# Designing a minibinder against [ribosomal protein bS18]-alanine N-acetyltransferase

The target was [ribosomal protein bS18]-alanine N-acetyltransferase from Oceanospirillaceae.

Target sequence: MADTFADVELRRLQPEHLAEWLLIEKATFPDPWSEPQLAGFLEKTRYQCFGLFQLNRLLAFCVFTTVLDEAELLQIAVTPAEQGRRLANQLFLLAAEKLEAENIHRILLEVRVSNTPAVQLYKRLGFSEDGVRKGYYPTTAGREDALLMSFSF

Starting binder: MTRFKWDPNNADDGLYLVDRVLRVAKTAEQVEREVRKIKEELKDSPLFQKIMTEERIQELVKEWKESQ

Predicted starting complex, target first:
Amino acid sequence: MADTFADVELRRLQPEHLAEWLLIEKATFPDPWSEPQLAGFLEKTRYQCFGLFQLNRLLAFCVFTTVLDEAELLQIAVTPAEQGRRLANQLFLLAAEKLEAENIHRILLEVRVSNTPAVQLYKRLGFSEDGVRKGYYPTTAGREDALLMSFSF
Amino acid sequence: MTRFKWDPNNADDGLYLVDRVLRVAKTAEQVEREVRKIKEELKDSPLFQKIMTEERIQELVKEWKESQ
Repeated sequence: MADTFADVELRRLQPEHLAEWLLIEKATFPDPWSEPQLAGFLEKTRYQCFGLFQLNRLLAFCVFTTVLDEAELLQIAVTPAEQGRRLANQLFLLAAEKLEAENIHRILLEVRVSNTPAVQLYKRLGFSEDGVRKGYYPTTAGREDALLMSFSF
Repeated sequence: MTRFKWDPNNADDGLYLVDRVLRVAKTAEQVEREVRKIKEELKDSPLFQKIMTEERIQELVKEWKESQ
């Protein structure tokens, strides 16, 4: 399995990155976070916001929230033009290394059971299925289950 | 990837964080300290402040101790 990008760099997101971050957010999610919400994540130490950069361009980002020695992955996304190049894999592994250095021993997430691409990504990253929360997510037709997954260092 | 809507200033997400503290904490001191951090982080959420009073924090600590 080959890395299709050389010389990418993990950085913590800063206020000067908000415009690029918002563009990826809007391009990736049907109900995107707003710029004030992104700024809110940067203002609070509870949130760890990482970006994967190449030639000073933001290609991908992820956001975690932390409680004691556990983190929860809230979002991970790659700008559409760069998808399919395993950048989410690189981003997660580099971010996880930083979290482990800060005494995080487990990373949790919740994902719609129907979101097969995300579930497959998380399995490839080493997440295990922990359980299901019945009817957690609203849908147009009713409710959908959440798959609970965790990654242990 | 479809996400659940997280908002760092939303009271419901603040209550979710409190619930996580109660599940992850190993000591009563951790419970009180972490809930107070969440309360300070959400100081601009009137709904959260109305729910998470000093009295409520003490109740959560007591309930946590009794459940151990």

All structures and binding outcomes described here were predicted by computation, and none was measured.

## E41W + L42F

Replacing two neighbours in binder helix 2, E41W + L42F, gave a far poorer predicted binder than the starting design. Binder E41 had formed a salt bridge with target R46 and a backbone hydrogen bond to target K44. With the aromatic pair, the model could not place the binder reliably. Lost charge or added bulk could have been responsible.

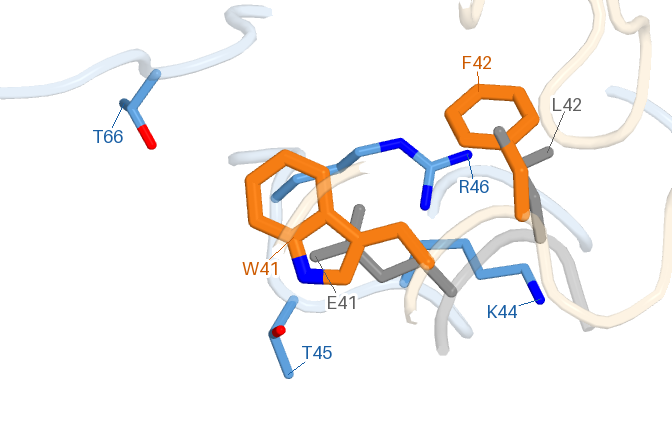
E41W + L42F near target K44, T45, R46 and T66, with old side chains in gray, new ones in orange and target residues in blue. Each close-up shows one of several predicted models, with close polar atoms joined by dashes; only those that persist from model to model count as bonds in the text.

## W6N + L17F

The variant with W6N in the binder's N-terminal loop and L17F in helix 1 ranked worse than the starting design. Binder W6 had rested against target F41, Y47, T65 and L74. The small, polar asparagine kept only F41 and L74 of these, and its backbone hydrogen bond moved from target W33 to Q37. Binder F17 added contacts with target Y47, T65 and V67, which perhaps could not compensate for the missing ring in the loop.

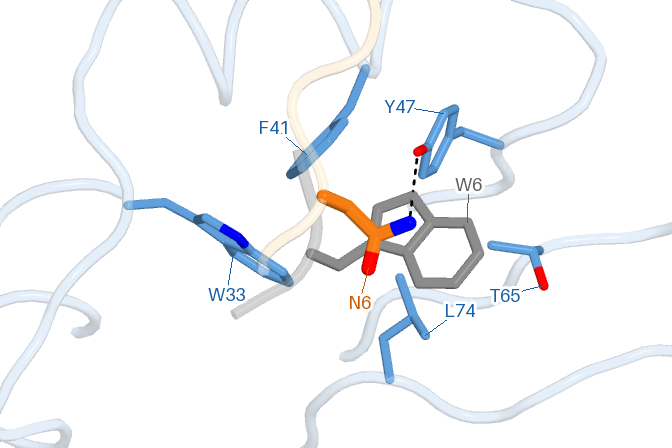
W6N among target W33, F41, Y47, T65 and L74.

## L17I + R20F

L17I + R20F, both in binder helix 1, was expected to be a weaker binder than the starting design. Binder I17 added a contact with target T65, and F20 spread across target T65, V67, E70, A71, E72 and L108. However, the salt bridge from binder R20 to target E72 was gone. This acidic patch may have been better served by a complementary charge than by broader nonpolar contact.

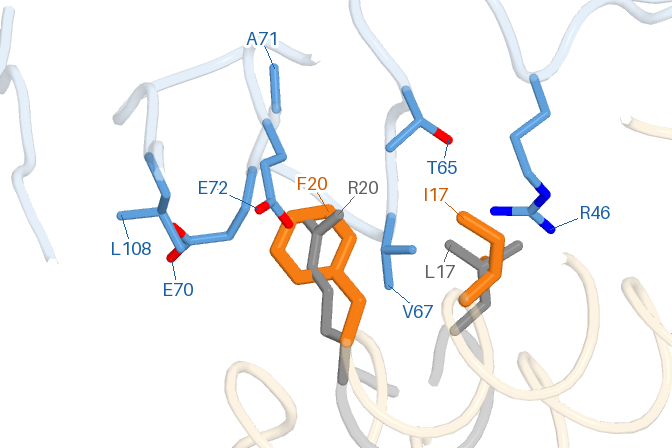
L17I + R20F with target R46, T65, V67, E70, E72 and L108.

## E41A

On its own, E41A in binder helix 2 was predicted to be severely damaging. Alanine removed the carboxylate that had paired with target R46, and no dependable binding arrangement emerged. Since alanine suits helices and adds no bulk, the lost interaction with R46 was the likeliest cause. The starting design remained the best design so far.

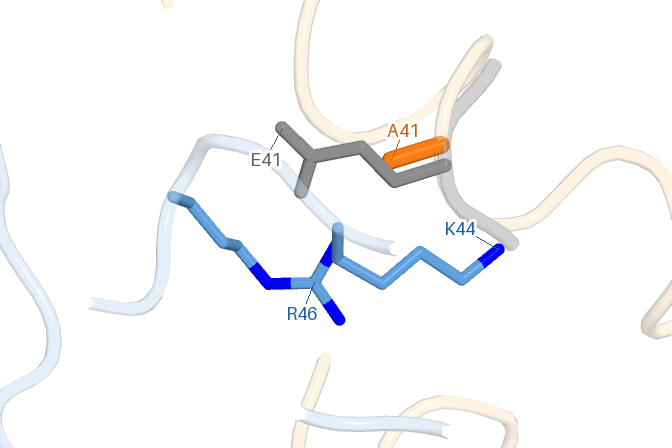
E41A beside target K44 and R46.

## M1Q + W6F

M1Q + W6F, both in the binder's N-terminal loop, ranked better and became the best design so far. Binder F6 gave up tryptophan's hydrogen bond to target Y47 and its contact with T65, but still lay against F41, Y47 and L74 and kept the backbone bond to W33. Binder residue 1 moved from target Q75 to F29.

Elsewhere, binder R3 gained a hydrogen bond to target Y136, while binder E34 and I38 engaged target R46. A smaller ring apparently sufficed at position 6, although the gain could not be assigned to either replacement alone.

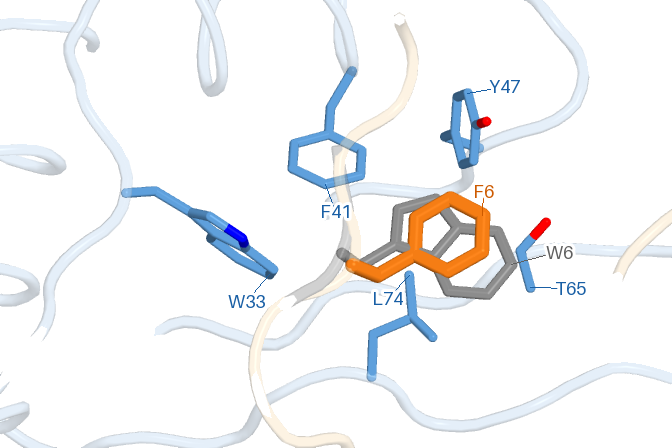
W6F among target W33, F41, Y47, T65 and L74.

## T2P + D19G

Adding T2P in the binder's loop and D19G in helix 1 made binding more likely, by the model, and both were carried forward. Binder T2 had hydrogen-bonded to target L73, L74 and Y137 and touched L109 and Y122. P2 made no persistent contact in this variant, nor did either residue at position 19. Proline may have stiffened the loop usefully, but the contacts did not explain the gain.

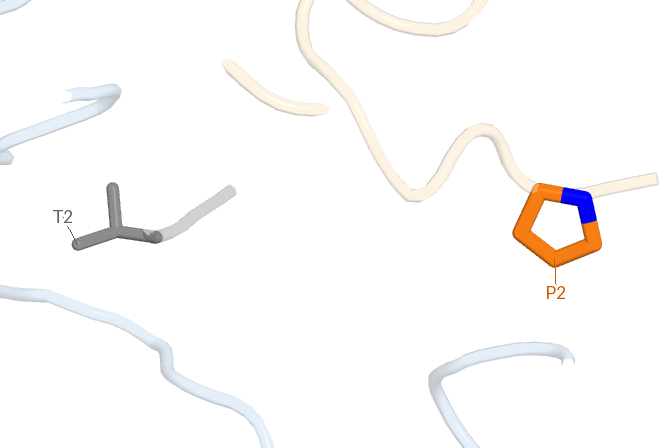
T2P, with the old binder superimposed on the new pose and no target residue near enough to draw.

## D13T

D13T, in binder helix 1, was predicted to be advantageous and joined the best design so far. Aspartate had made no lasting contact, and threonine only grazed target Y47. The binder's N-terminus also changed its contacts: Q1 gained a backbone-to-backbone hydrogen bond with target E110, and binder R3 met target Y137 as binder F4 left Y137 and P138. The benefit belonged to this single replacement, but may have been indirect.

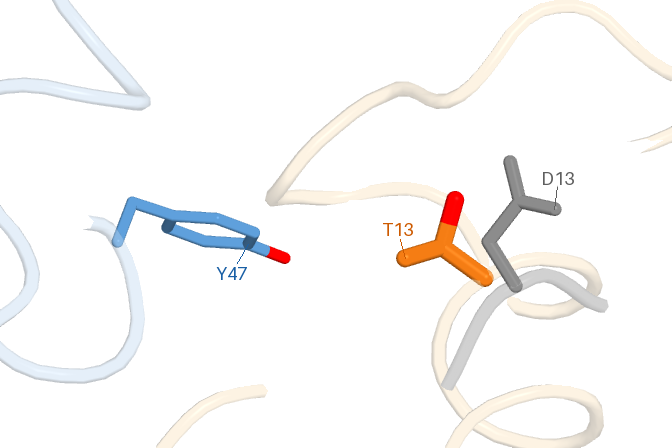
D13T beside target Y47.

## K65E

The charge reversal K65E, in binder helix 4, was predicted to be tolerated, ranking about level with the best design so far. Neither lysine nor glutamate engaged the target steadily, which probably explained the lack of effect. The replacement was not kept.

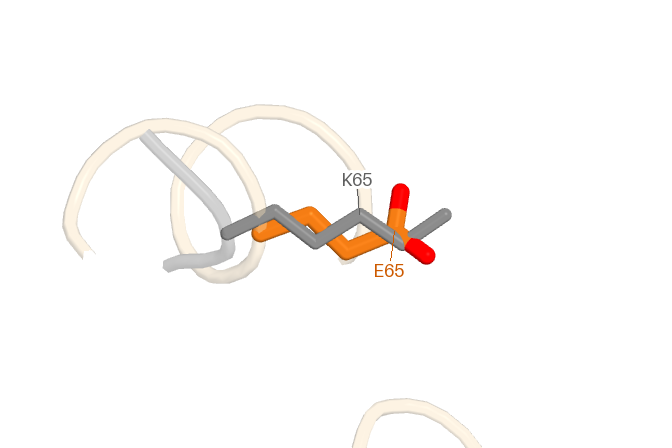
K65E, with no target residue near enough to draw.

## F6L + E41V

Combining F6L in the binder's loop with E41V in helix 2 gave a much poorer predicted binder. Binder L6 preserved the contacts with target W33, Y47 and L74 and also touched F41. Binder V41 leaned on target K44, but lost the backbone hydrogen bond to it and the salt bridge to R46. Given the E41A result, losing the glutamate was the more plausible cause, though F6L could have contributed.

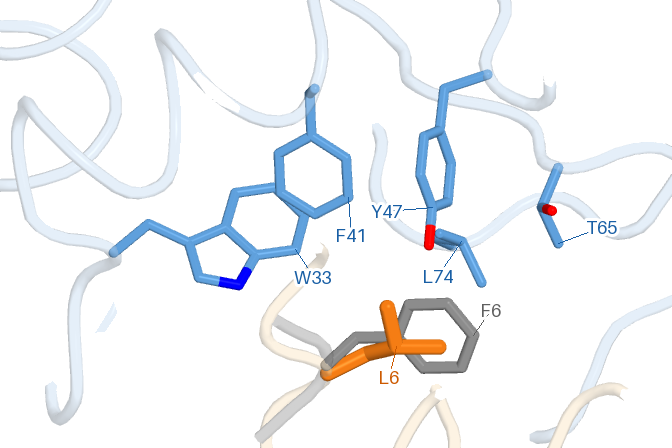
F6L among target W33, F41, Y47, T65 and L74.

## R3P

R3P, in the binder's loop, ranked about the same as the best design so far and was not retained. Like arginine, proline lay against target Y136 and Y137. It removed a positive charge near target R143, while binder P2 lost a contact it had by then made with target L74. The tyrosines seemed not to require arginine as their partner.

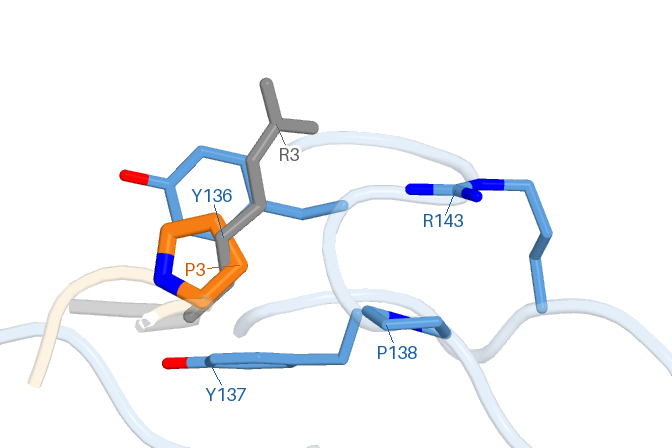
R3P with target Y136, Y137, P138 and R143.

## R20H + E34I

With R20H in helix 1 and E34I in helix 2, the binder was far less likely to bind, by the model. Binder H20 still touched target V67 and hydrogen-bonded to E70, but this shorter, mostly neutral side chain made no salt bridge to E72. Binder I34 kept the contact with target L68. As with R20F, the missing charge pair was a reasonable suspect, though neither variant isolated it.

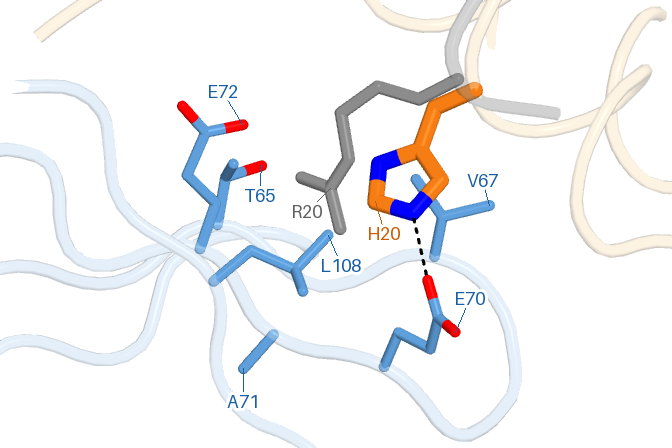
R20H with target T65, V67, E70, A71, E72 and L108.

## R20P

R20P, alone in binder helix 1, ranked far worse than the best design so far. Arginine had contacted target V67, the backbone of E70 and the carboxylate of E72, whereas the proline variant yielded no trustworthy complex. Proline also lacks the amide hydrogen needed within a helix, so distortion may have compounded the loss of those interactions.

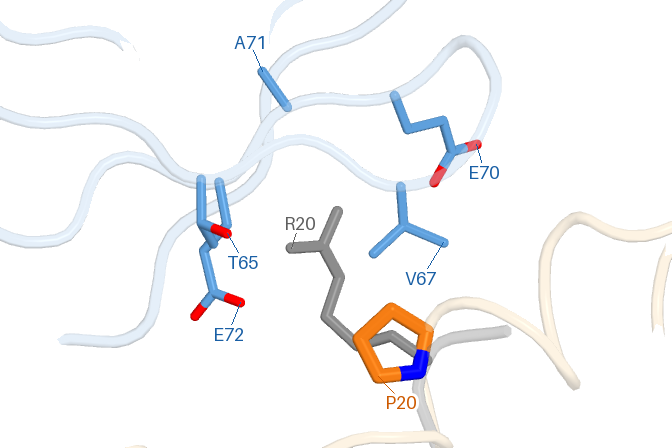
R20P superimposed on the earlier design's pose, near target T65, V67, E70, A71 and E72.

## F6H + A25T

F6H in the binder's N-terminal loop, together with A25T in the loop after helix 1, was predicted to be highly damaging. Binder H6 kept the backbone bond to target W33 and touched F41 and L74, but lost Y47. Binder T25 sat more fully against target L68, while binder Q30 left it and binder Y16 lost its hydrogen bond to target E110. Taken with W6N, this suggested that polar side chains suited position 6 poorly, although each came with another replacement.

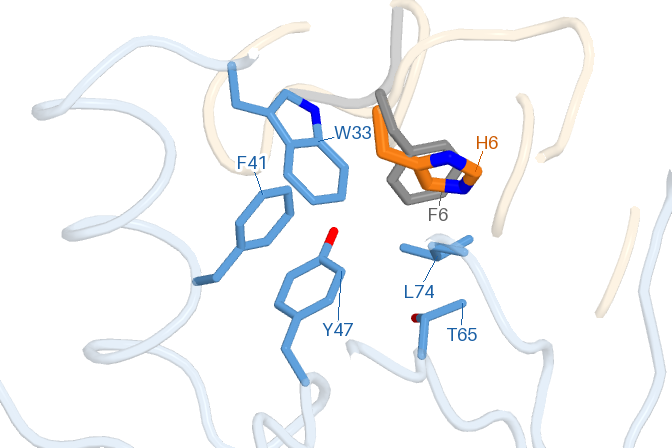
F6H among target W33, F41, Y47, T65 and L74.

## Q1M + V24L

Q1M at the binder's N-terminus plus V24L in helix 1 was expected to bind about as well as the best design so far, and neither was kept. Methionine preserved the backbone bonds to target E110 and Y137 and added contacts with W33, L74 and Q75. Binder L24 exchanged target L68 for V67 while staying against E70. The additional contact brought no clear predicted benefit.

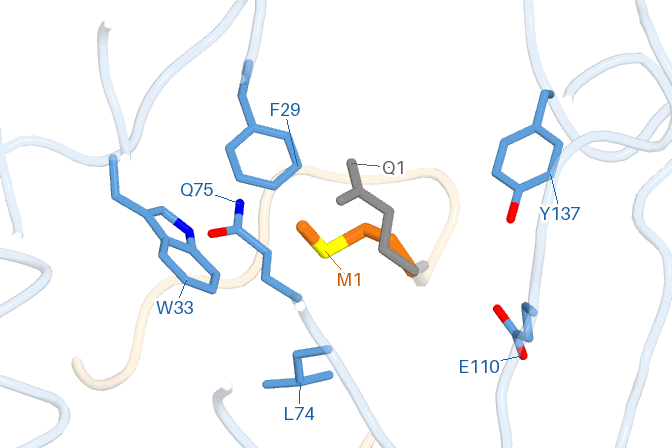
Q1M with target F29, W33, L74, Q75, E110 and Y137.

## Q1M + V21T

Pairing Q1M with V21T in binder helix 1 was predicted to be tolerated, leaving the best design so far unchanged. Methionine made the same contacts as in the preceding variant. Binder V21 had rested on target V67, whereas the more polar T21 only brushed V67 and L68. Both Q1M variants suggested that the backbone at position 1 mattered more than the choice between these side chains.

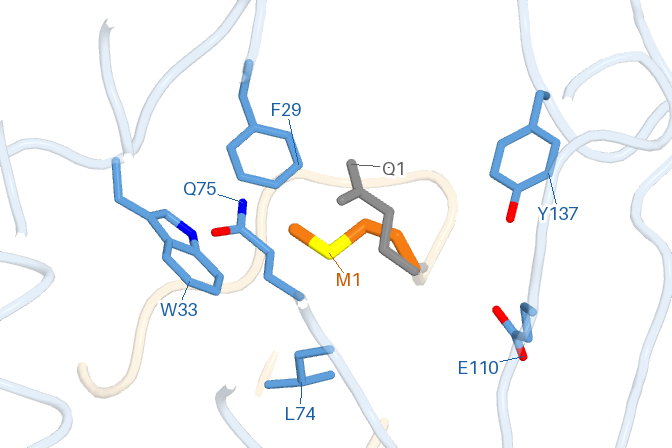
Q1M among target F29, W33, L74, Q75, E110 and Y137.

## R3F + R33Q

R3F in the binder's loop and R33Q in helix 2 gave a comparable predicted binder, and neither was carried forward. Binder F3 stayed against target Y136 and Y137 and added a backbone hydrogen bond to Y136. Binder Q33 lost only a glancing contact with target L68. As with R3P, position 3 appeared to accept quite different shapes.

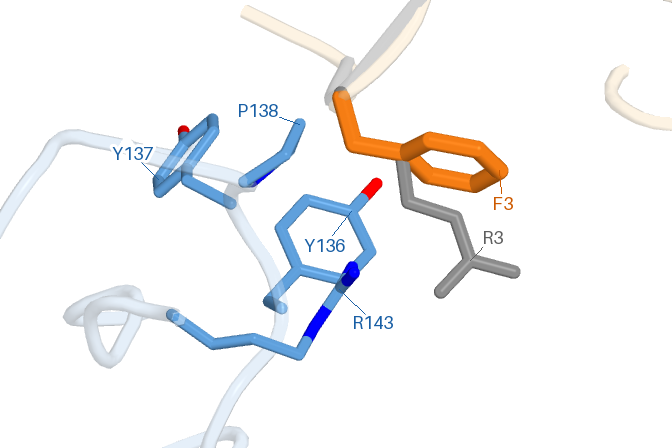
R3F with target Y136, Y137, P138 and R143.

## D7E + R20D

The variant with D7E in the binder's loop and R20D in helix 1 was expected to be a much weaker binder. The model found no convincing placement for it. Aspartate at position 20 would have faced target E70 and E72, plausibly turning attraction into repulsion. Lengthening binder D7 might also have disturbed its hydrogen bond to target Q37.

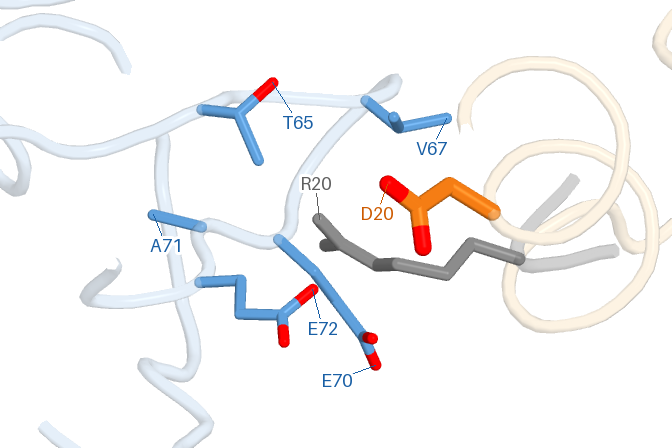
R20D with target T65, V67, E70, A71 and E72.

## M1Q + T2P + W6F + D13T + D19G

The best design overall carried M1Q + T2P + W6F + D13T + D19G. It ranked far better than the starting design, and its interface was predicted with confidence.

Final binder: QPRFKFDPNNADTGLYLVGRVLRVAKTAEQVEREVRKIKEELKDSPLFQKIMTEERIQELVKEWKESQ

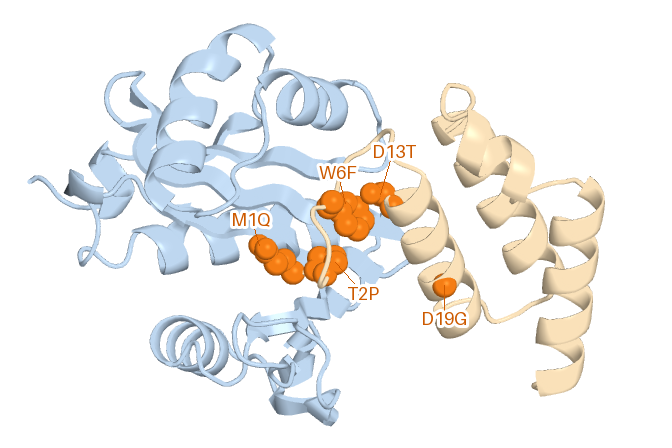
The final complex, with the target in pale blue, the binder in pale orange and side chains that differ from the start as orange spheres.

## What the predictions favored

The predictions most clearly favored complementary charges: binder E41 against target R46, and binder R20 against target E72. Every variant that replaced either ranked worse, usually far worse. E41A gave the cleanest evidence, since changes at position 20 involved either proline or a second replacement.

At binder position 6, they favored a hydrophobic ring beside target Y47 and L74, with phenylalanine in the best design. Threonine was preferred to aspartate at position 13, while P2 and G19 were supported only as a pair. The modelled interface also included salt bridges from binder K5 and K26 to target D31 and D69, respectively, hydrogen bonds from binder Y16 to target E72 and E110, and binder P8 against target F41 and Y47, although these positions were never varied.

Binder positions 1, 3, 21, 24, 33 and 65 accepted the alternatives tried on the final design without clear gain. The changes to avoid, by the model, were removing the charge at position 20 or 41, placing proline at position 20 and, less certainly, putting asparagine or histidine at position 6.